# Fitting a nanobody to a helical site on a Gag P30 domain

This site poses a problem of mixed chemistry. Its helices expose aromatic and aliphatic side chains beside charged residues and backbone polar groups, so a binder has to cover greasy surface without stranding polar atoms away from water. The target is a core shell protein Gag P30 domain-containing protein from Chiloscyllium punctatum, possibly just one domain of it, and the binder is a 121-residue nanobody. All structures and outcomes here are computed, not measured.

Target sequence: MVILGIKEAAPRSQNFVKSFEVRQEKDETPSAFLKRLKEATRKYSGMDPDNPLAEGLLKVQFVTKSWPDIQKKLQKLDGWSERQMEELLREAQKVYVKRED

Starting nanobody: QVQLQESGGGLVQAGGSLRLSCAASGTISSINIMGWYRQAPGKEREFVAAIFNLGVRTYADSVKGRFTISRDNAKNTVYLQMNSLKPEDTAVYYCAVPNVDLRRNSAGIYWGQGTQVTVSS

The predicted pose of the binder on its target:
Amino acid sequence: MVILGIKEAAPRSQNFVKSFEVRQEKDETPSAFLKRLKEATRKYSGMDPDNPLAEGLLKVQFVTKSWPDIQKKLQKLDGWSERQMEELLREAQKVYVKRED
Amino acid sequence: QVQLQESGGGLVQAGGSLRLSCAASGTISSINIMGWYRQAPGKEREFVAAIFNLGVRTYADSVKGRFTISRDNAKNTVYLQMNSLKPEDTAVYYCAVPNVDLRRNSAGIYWGQGTQVTVSS
Repeated sequence: MVILGIKEAAPRSQNFVKSFEVRQEKDETPSAFLKRLKEATRKYSGMDPDNPLAEGLLKVQFVTKSWPDIQKKLQKLDGWSERQMEELLREAQKVYVKRED
Repeated sequence: QVQLQESGGGLVQAGGSLRLSCAASGTISSINIMGWYRQAPGKEREFVAAIFNLGVRTYADSVKGRFTISRDNAKNTVYLQMNSLKPEDTAVYYCAVPNVDLRRNSAGIYWGQGTQVTVSS
């Protein structure tokens, strides 16, 4: 009897799932990793990486798909989900440069 | 299939507050993003706010500091607390739930029917 909402197809993005397959390589700098994530977002989702929705997705992926040492550091930051991407990148770089290499 | 029901719109004076709710029913994918868009007369639908898994939230610049998105995962309900409302916030507000099916390599967005928010001077 009652129609509770409207169902509608979003702009079609091919292979959106592939953007979730990007993971940081061990020797990849955090900046290079973030660049690859942005490129994957554009290629597979069709969203401009600067779009606020894309920014949220990139933050989740950056924190969860970084190499384990960086991931651990970032997830321990109080309120990491509210921090700007630039701050998260700086913290990741600190871990990266302090590696024994 | 996802059905969305928005509520909480209405008429409010500038400086006032409203809280929008959007209840989602049906099968929701493992990628759990819920958000709000709005459309003013004669303008394109624009992004307002979204909440992701792990508590990441993002906002359009025009609403940062005034609007807060939150979610009750047990009820599959998203809320938009709108404070310090301005006449420029007048629009139909739409709930949006992106549906990403990782098993089928597909994506879509489900939209609600919209709820009117009118902010008078």

Numbering runs sequentially along each chain and follows no antibody scheme. Every substitution is in the nanobody, and each candidate is built from and compared with the working design, the best so far.

## Candidate 1: I109S

I109, in CDR3, rests against A10 in a target loop. With serine there, the candidate outperforms the starting design in silico. S109 hydrogen-bonds to the backbone of target L4, and the pose shifts. Binder Y37 and P98 now also meet L4, while binder N105 loses its hydrogen bond to target N15. A small polar side chain probably suits this exposed backbone better than a branched hydrocarbon. I109S is carried forward.

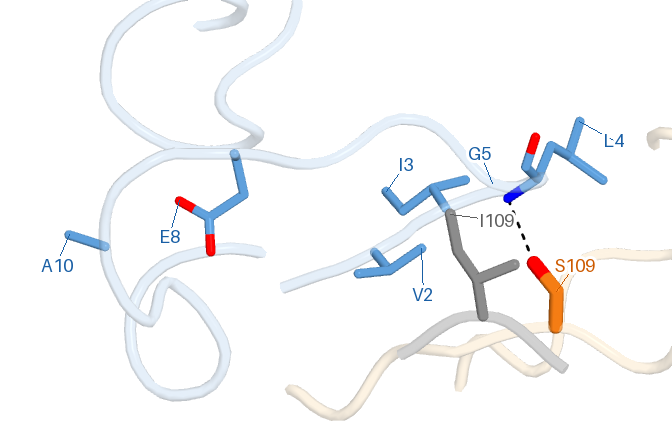
I109S near target L4 and A10, with the old side chain gray, the new one orange and target residues blue. Each close-up shows one of several predicted models, with close polar atoms joined by dashes; the discussion ignores those that don't recur across predictions.

## Candidate 2: V56N and R57Y

In CDR2, V56 nestles among target G56, K59, V60, W80 and S81, and R57 forms a salt bridge with target E82. The predicted effect is strongly negative, and no reliable pose emerges. Asparagine brings a polar amide to a largely nonpolar contact, and tyrosine removes the positive charge. Either could be responsible, and neither is kept.

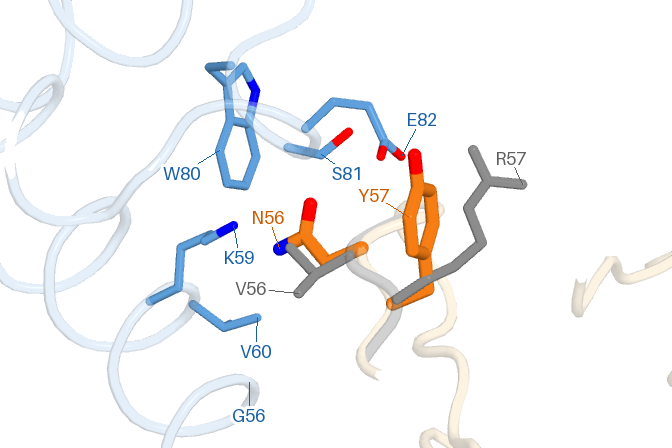
V56N and R57Y laid onto the earlier pose, near target V60, W80 and E82.

## Candidate 3: V56I

This substitution adds one carbon to the same valine, between target G56, K59, V60, W80 and S81. Predicted binding is weaker. I56 loses target G56 but retains the others, and the pose shifts, bringing binder I31 against target F20. The space seems to fit valine closely enough that extra bulk displaces the loop. V56 stays.

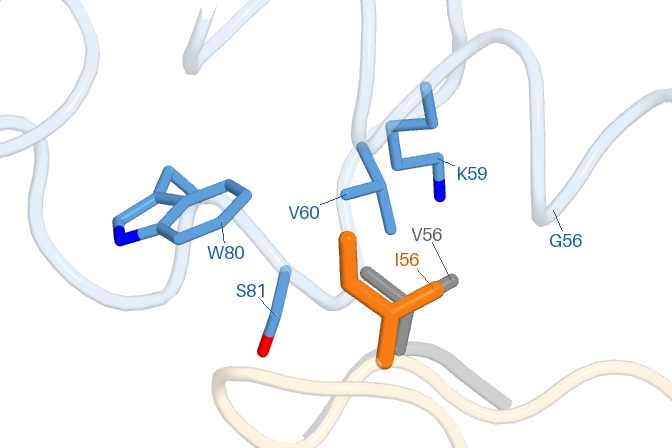
V56I among target G56, K59, V60, W80 and S81.

## Candidate 4: P98L and N105S

Both positions lie in CDR3, where P98 contacts target L4 and N105 lies against target Q14. The pair outperforms the working design in silico. L98 reaches target I3 and F16 as well as L4, S105 stays against Q14, and binder I31 and V100 gain contact with target F20. Broader hydrophobic coverage is a plausible reason, though the substitutions are not tested separately. Both enter the working design.

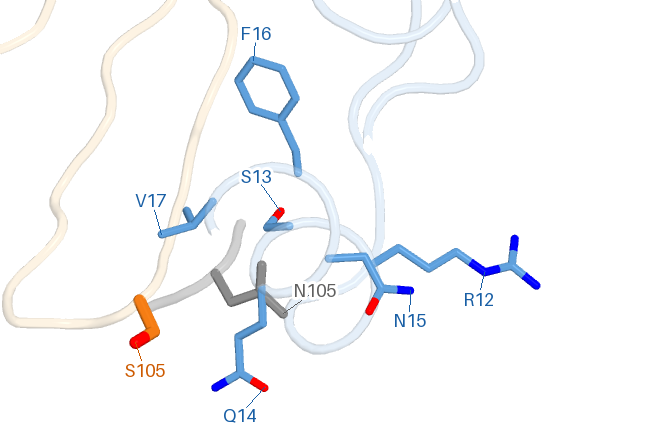
N105S beside target S13, Q14 and N15.

## Candidate 5: I31F, F52A and A107S

I31 in CDR1 touches target F20, and F52 in CDR2 spreads across target L53, G56, L57 and V60. A107 in CDR3 only grazes target S13, F16 and V17. Predicted binding is much weaker, and the complex cannot be placed with confidence. Removing the ring at 52 may leave a hydrophobic patch uncovered, but crowding at 31 or added polarity at 107 could also contribute. All are discarded.

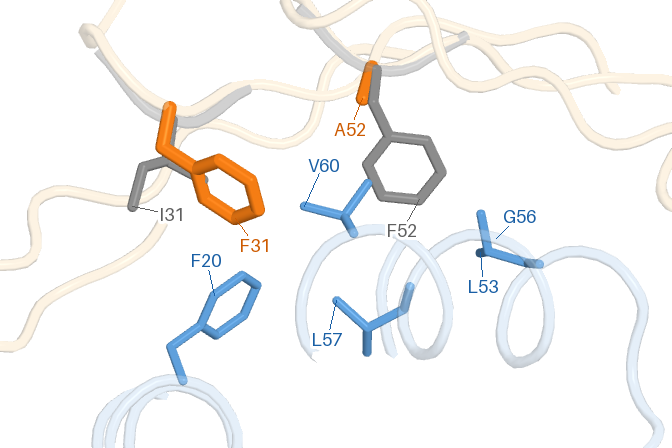
F52A and I31F laid onto the earlier pose, near target F20, L53, L57 and V60.

## Candidate 6: F52H and A107T

Here histidine replaces the phenylalanine covering target L53, G56, L57 and V60, and threonine replaces the alanine skimming target S13, F16 and V17. The candidate underperforms badly in silico. H52 retains only V60, while T107 meets F16. Binder I33 gains target L53 and L57, but binder L54 loses target W80. The smaller, more polar ring may cover the helix poorly in this setting, although threonine's share is unknown. The working design stands.

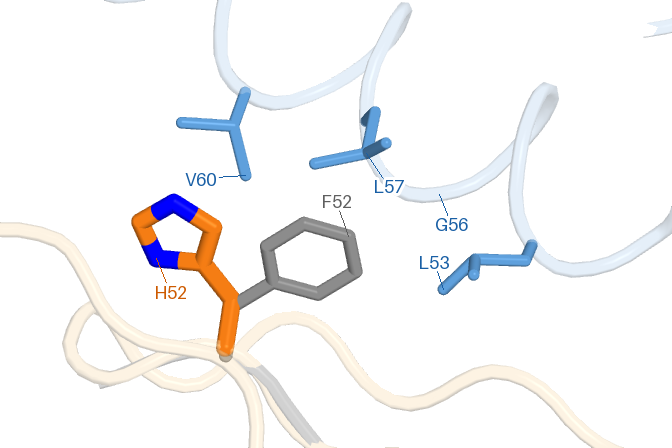
F52H facing target L53, G56, L57 and V60.

## Candidate 7: T58S

T58, in CDR2, leans on target P52 and hydrogen-bonds to its backbone. The predicted effect of serine is essentially neutral. S58 preserves the hydrogen bond and gives up the nonpolar contact, suggesting that the methyl group adds little here. The working design retains threonine.

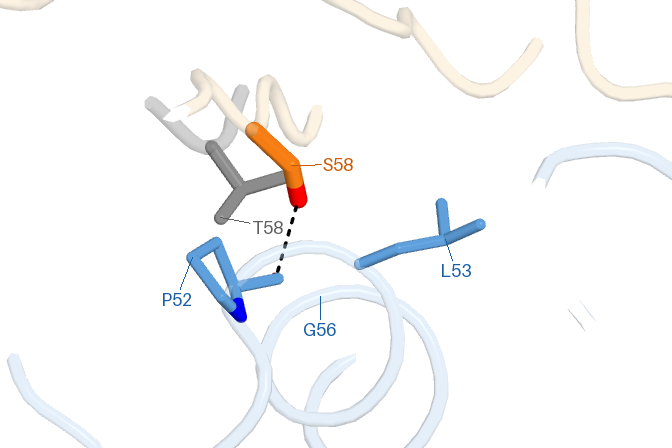
T58S beside target P52, L53 and G56.

## Candidate 8: F52H and T58S

This pair alters both the ring over target L53, G56, L57 and V60 and the threonine bonded to target P52. Predicted binding is far weaker, with no dependable pose. Since T58S alone is neutral, suspicion falls on histidine in these surroundings, or on the combination. The pair is set aside.

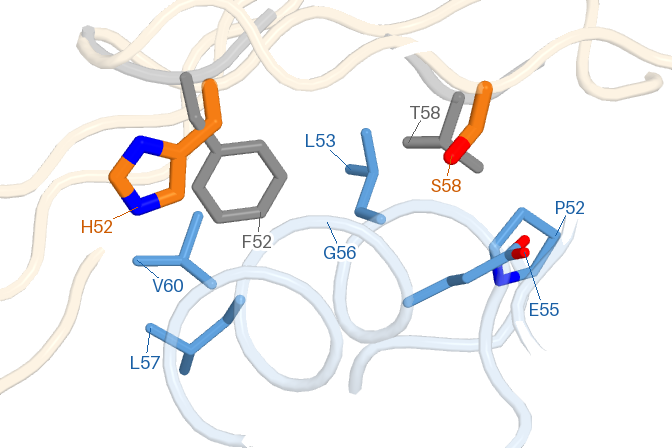
F52H and T58S near target P52, L53, L57 and V60.

## Candidate 9: G55P, V97P and A107G

All the original contacts are faint: G55 in CDR2 with target S81, V97 in CDR3 with target L4, and A107 with target S13, F16 and V17. Together the substitutions have a large negative predicted effect. P55 meets target W80 and S81 and forms a backbone hydrogen bond to S81, but P97 and G107 hold no consistent contact. The pose shifts, binder Y37 and L98 lose target L4, and L98 also loses target I3. Proline restricts a backbone and glycine loosens it, so altered loop shapes may be the cause. None is retained.

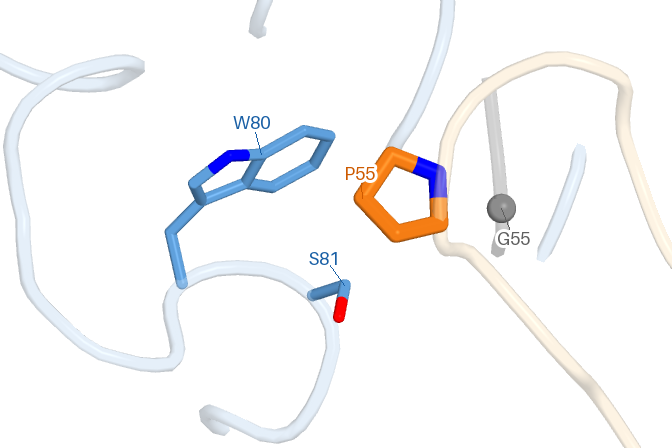
G55P next to target W80 and S81.

## Candidate 10: I33L, F52H and T58S

I33, in CDR1, brushes target L53. Its substitution accompanies those at F52, which covers target L53, G56, L57 and V60, and T58, which bonds to target P52. This combination outperforms the working design in silico.

L33 still only brushes L53, H52 contacts V60, and S58 keeps the backbone hydrogen bond. Binder Y37 and L98 lose target L4. These contacts do not explain the gain. Yet I33L is the only difference from candidate 8, so it is what makes the other substitutions workable, perhaps by changing how the binder's loops fit together. All three are carried forward.

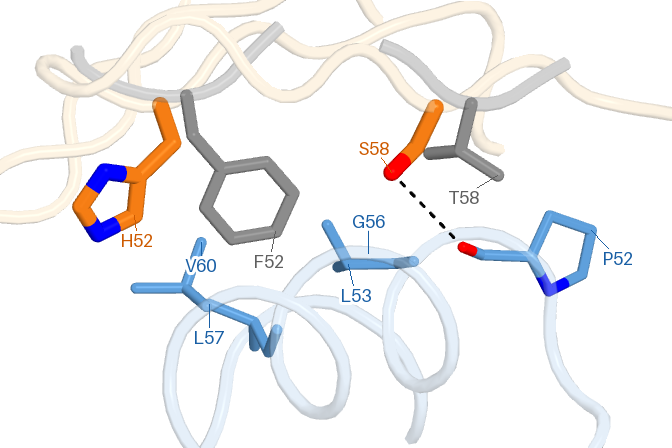
F52H and T58S alongside target P52, L53, L57 and V60.

## Candidate 11: S106F

S106, in CDR3, makes only glancing contact with target V17. With phenylalanine, predicted binding is about the same. The ring is just as peripheral to V17, although binder L98 regains target L4. The added hydrophobic surface apparently finds little to bury itself against, and S106 remains.

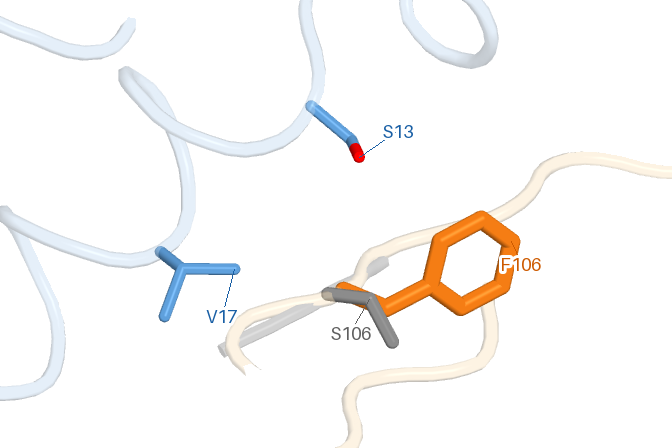
S106F near target S13 and V17.

## Candidate 12: S58V, S106H and S109L

S58 hydrogen-bonds to the backbone of target P52, S106 skims target V17, and S109 by now only grazes target A10. The predicted effect of replacing these serines is sharply negative. V58 touches P52 without the hydrogen bond, H106 lightly meets target S13 and V17, and L109 lies against target L4. Losing the hydroxyl at 58 or restoring bulk at 109 could matter, but the effects cannot be separated. The serines stay.

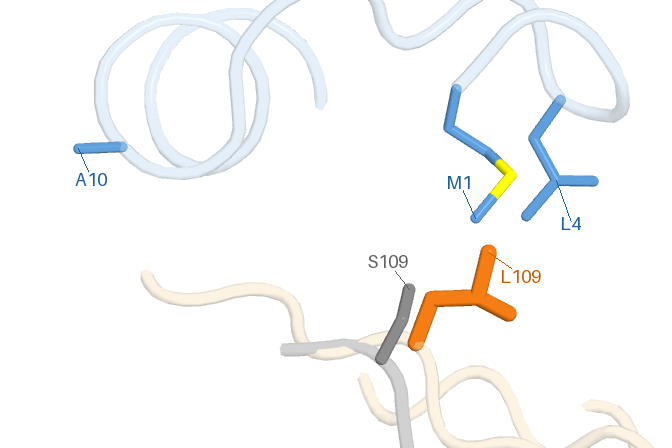
S109L near target M1, L4 and A10.

## Candidate 13: L102Y

L102, in CDR3, sits against the ring of target F20. The tyrosine variant underperforms by a wide margin in silico and yields no trustworthy pose. A longer, rigid side chain tipped with a hydroxyl may not fit where leucine does. Leucine is kept.

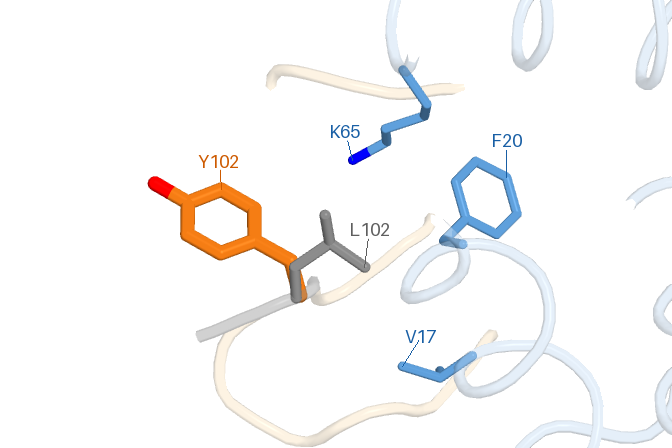
L102Y laid onto the earlier pose, near target V17, F20 and K65.

## Candidate 14: L33D

L33 has only a light contact with target L53. Aspartate makes predicted binding much weaker. D33 contacts target L57 and hydrogen-bonds to its backbone, and the pose shifts. Binder F47 trades target L53 for P52, binder L54 trades target W80 for V60, and binder H52 gains target L57. Binder S58 loses its hydrogen bond. Placing a charge beside the target's leucines likely costs more than the new bond returns, and L33 stays.

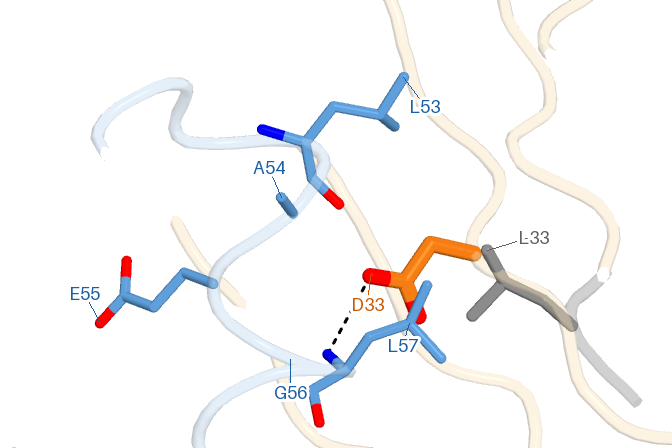
L33D beside target L53, G56 and L57.

## Candidate 15: S58T

This substitution restores the original threonine where S58 bonds to the backbone of target P52. Its predicted effect is negative. T58 touches P52 but lacks the hydrogen bond, even as binder Y37 gains contact and a backbone hydrogen bond with target L4. The two residues were interchangeable in candidate 7, so with L33 and H52 present, the methyl group may hinder the hydroxyl's approach. S58 is retained.

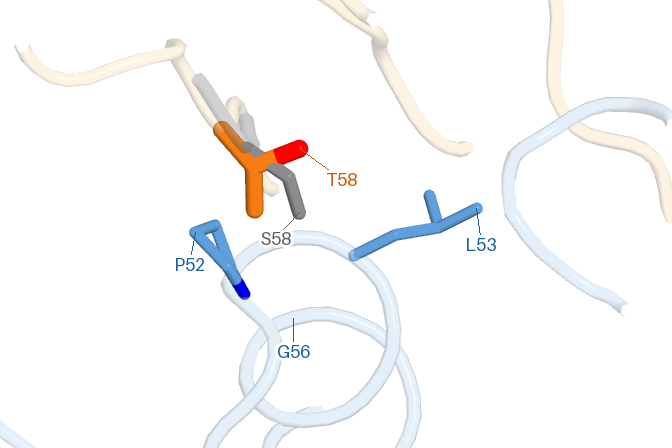
S58T near target P52, L53 and G56.

## Candidate 16: A50N, G55S and V56L

Within CDR2, A50 grazes target L53, G55 grazes target S81, and V56 fills the space among target G56, K59, V60, W80 and S81. Predicted binding is far weaker, and no convincing pose is found. Crowding at 56 would agree with candidate 3, but the added polar side chains could also disturb the loop. None is adopted.

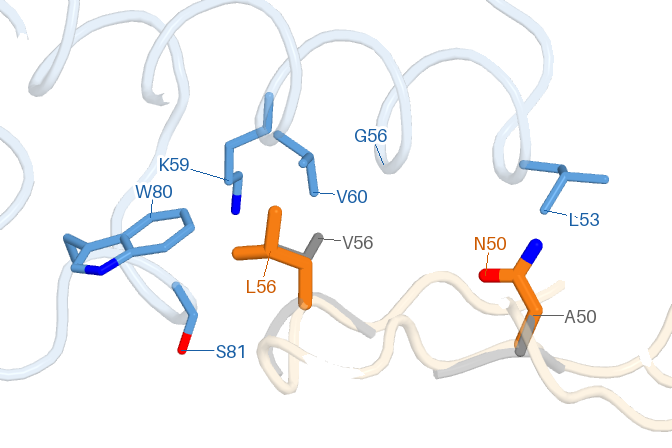
V56L and A50N laid onto the earlier pose, near target L53, V60 and W80.

## The final design

The best design is candidate 10, carrying I33L, F52H, T58S, P98L, N105S and I109S. It far outperforms the starting nanobody in silico, and its interface is predicted with confidence.

Final nanobody: QVQLQESGGGLVQAGGSLRLSCAASGTISSINLMGWYRQAPGKEREFVAAIHNLGVRSYADSVKGRFTISRDNAKNTVYLQMNSLKPEDTAVYYCAVLNVDLRRSSAGSYWGQGTQVTVSS

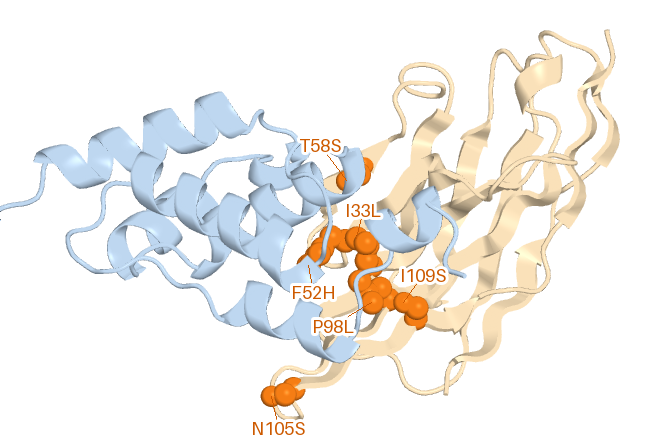
The final complex, with the target pale blue, the binder pale orange and side chains that differ from the start as orange spheres.

## What this target wants

The predictions favor hydrophobic side chains of moderate size over the target's aromatics. Binder I31, V100 and L102 surround target F20, L98 covers target F16, and L54 meets target W80. Valine is the preferred residue tested at binder position 56, beside target V60 and W80, while framework F47 covers target L53.

The modelled polar anchors are binder R57 with target E82, the S58 hydroxyl with the backbone of target P52, and the backbone of A107 with target S13. Serine is favored over isoleucine at 109, although its early hydrogen bond does not persist. H52, against target V60, is favored only in company with L33 and S58, so these are best kept together.

The predictions argue against extra bulk at 56, tyrosine at 102, aspartate at 33 and, in the final setting, threonine at 58. Combinations that remove the ring at 52 or add prolines to the loops also fare poorly, though the individual causes remain unresolved.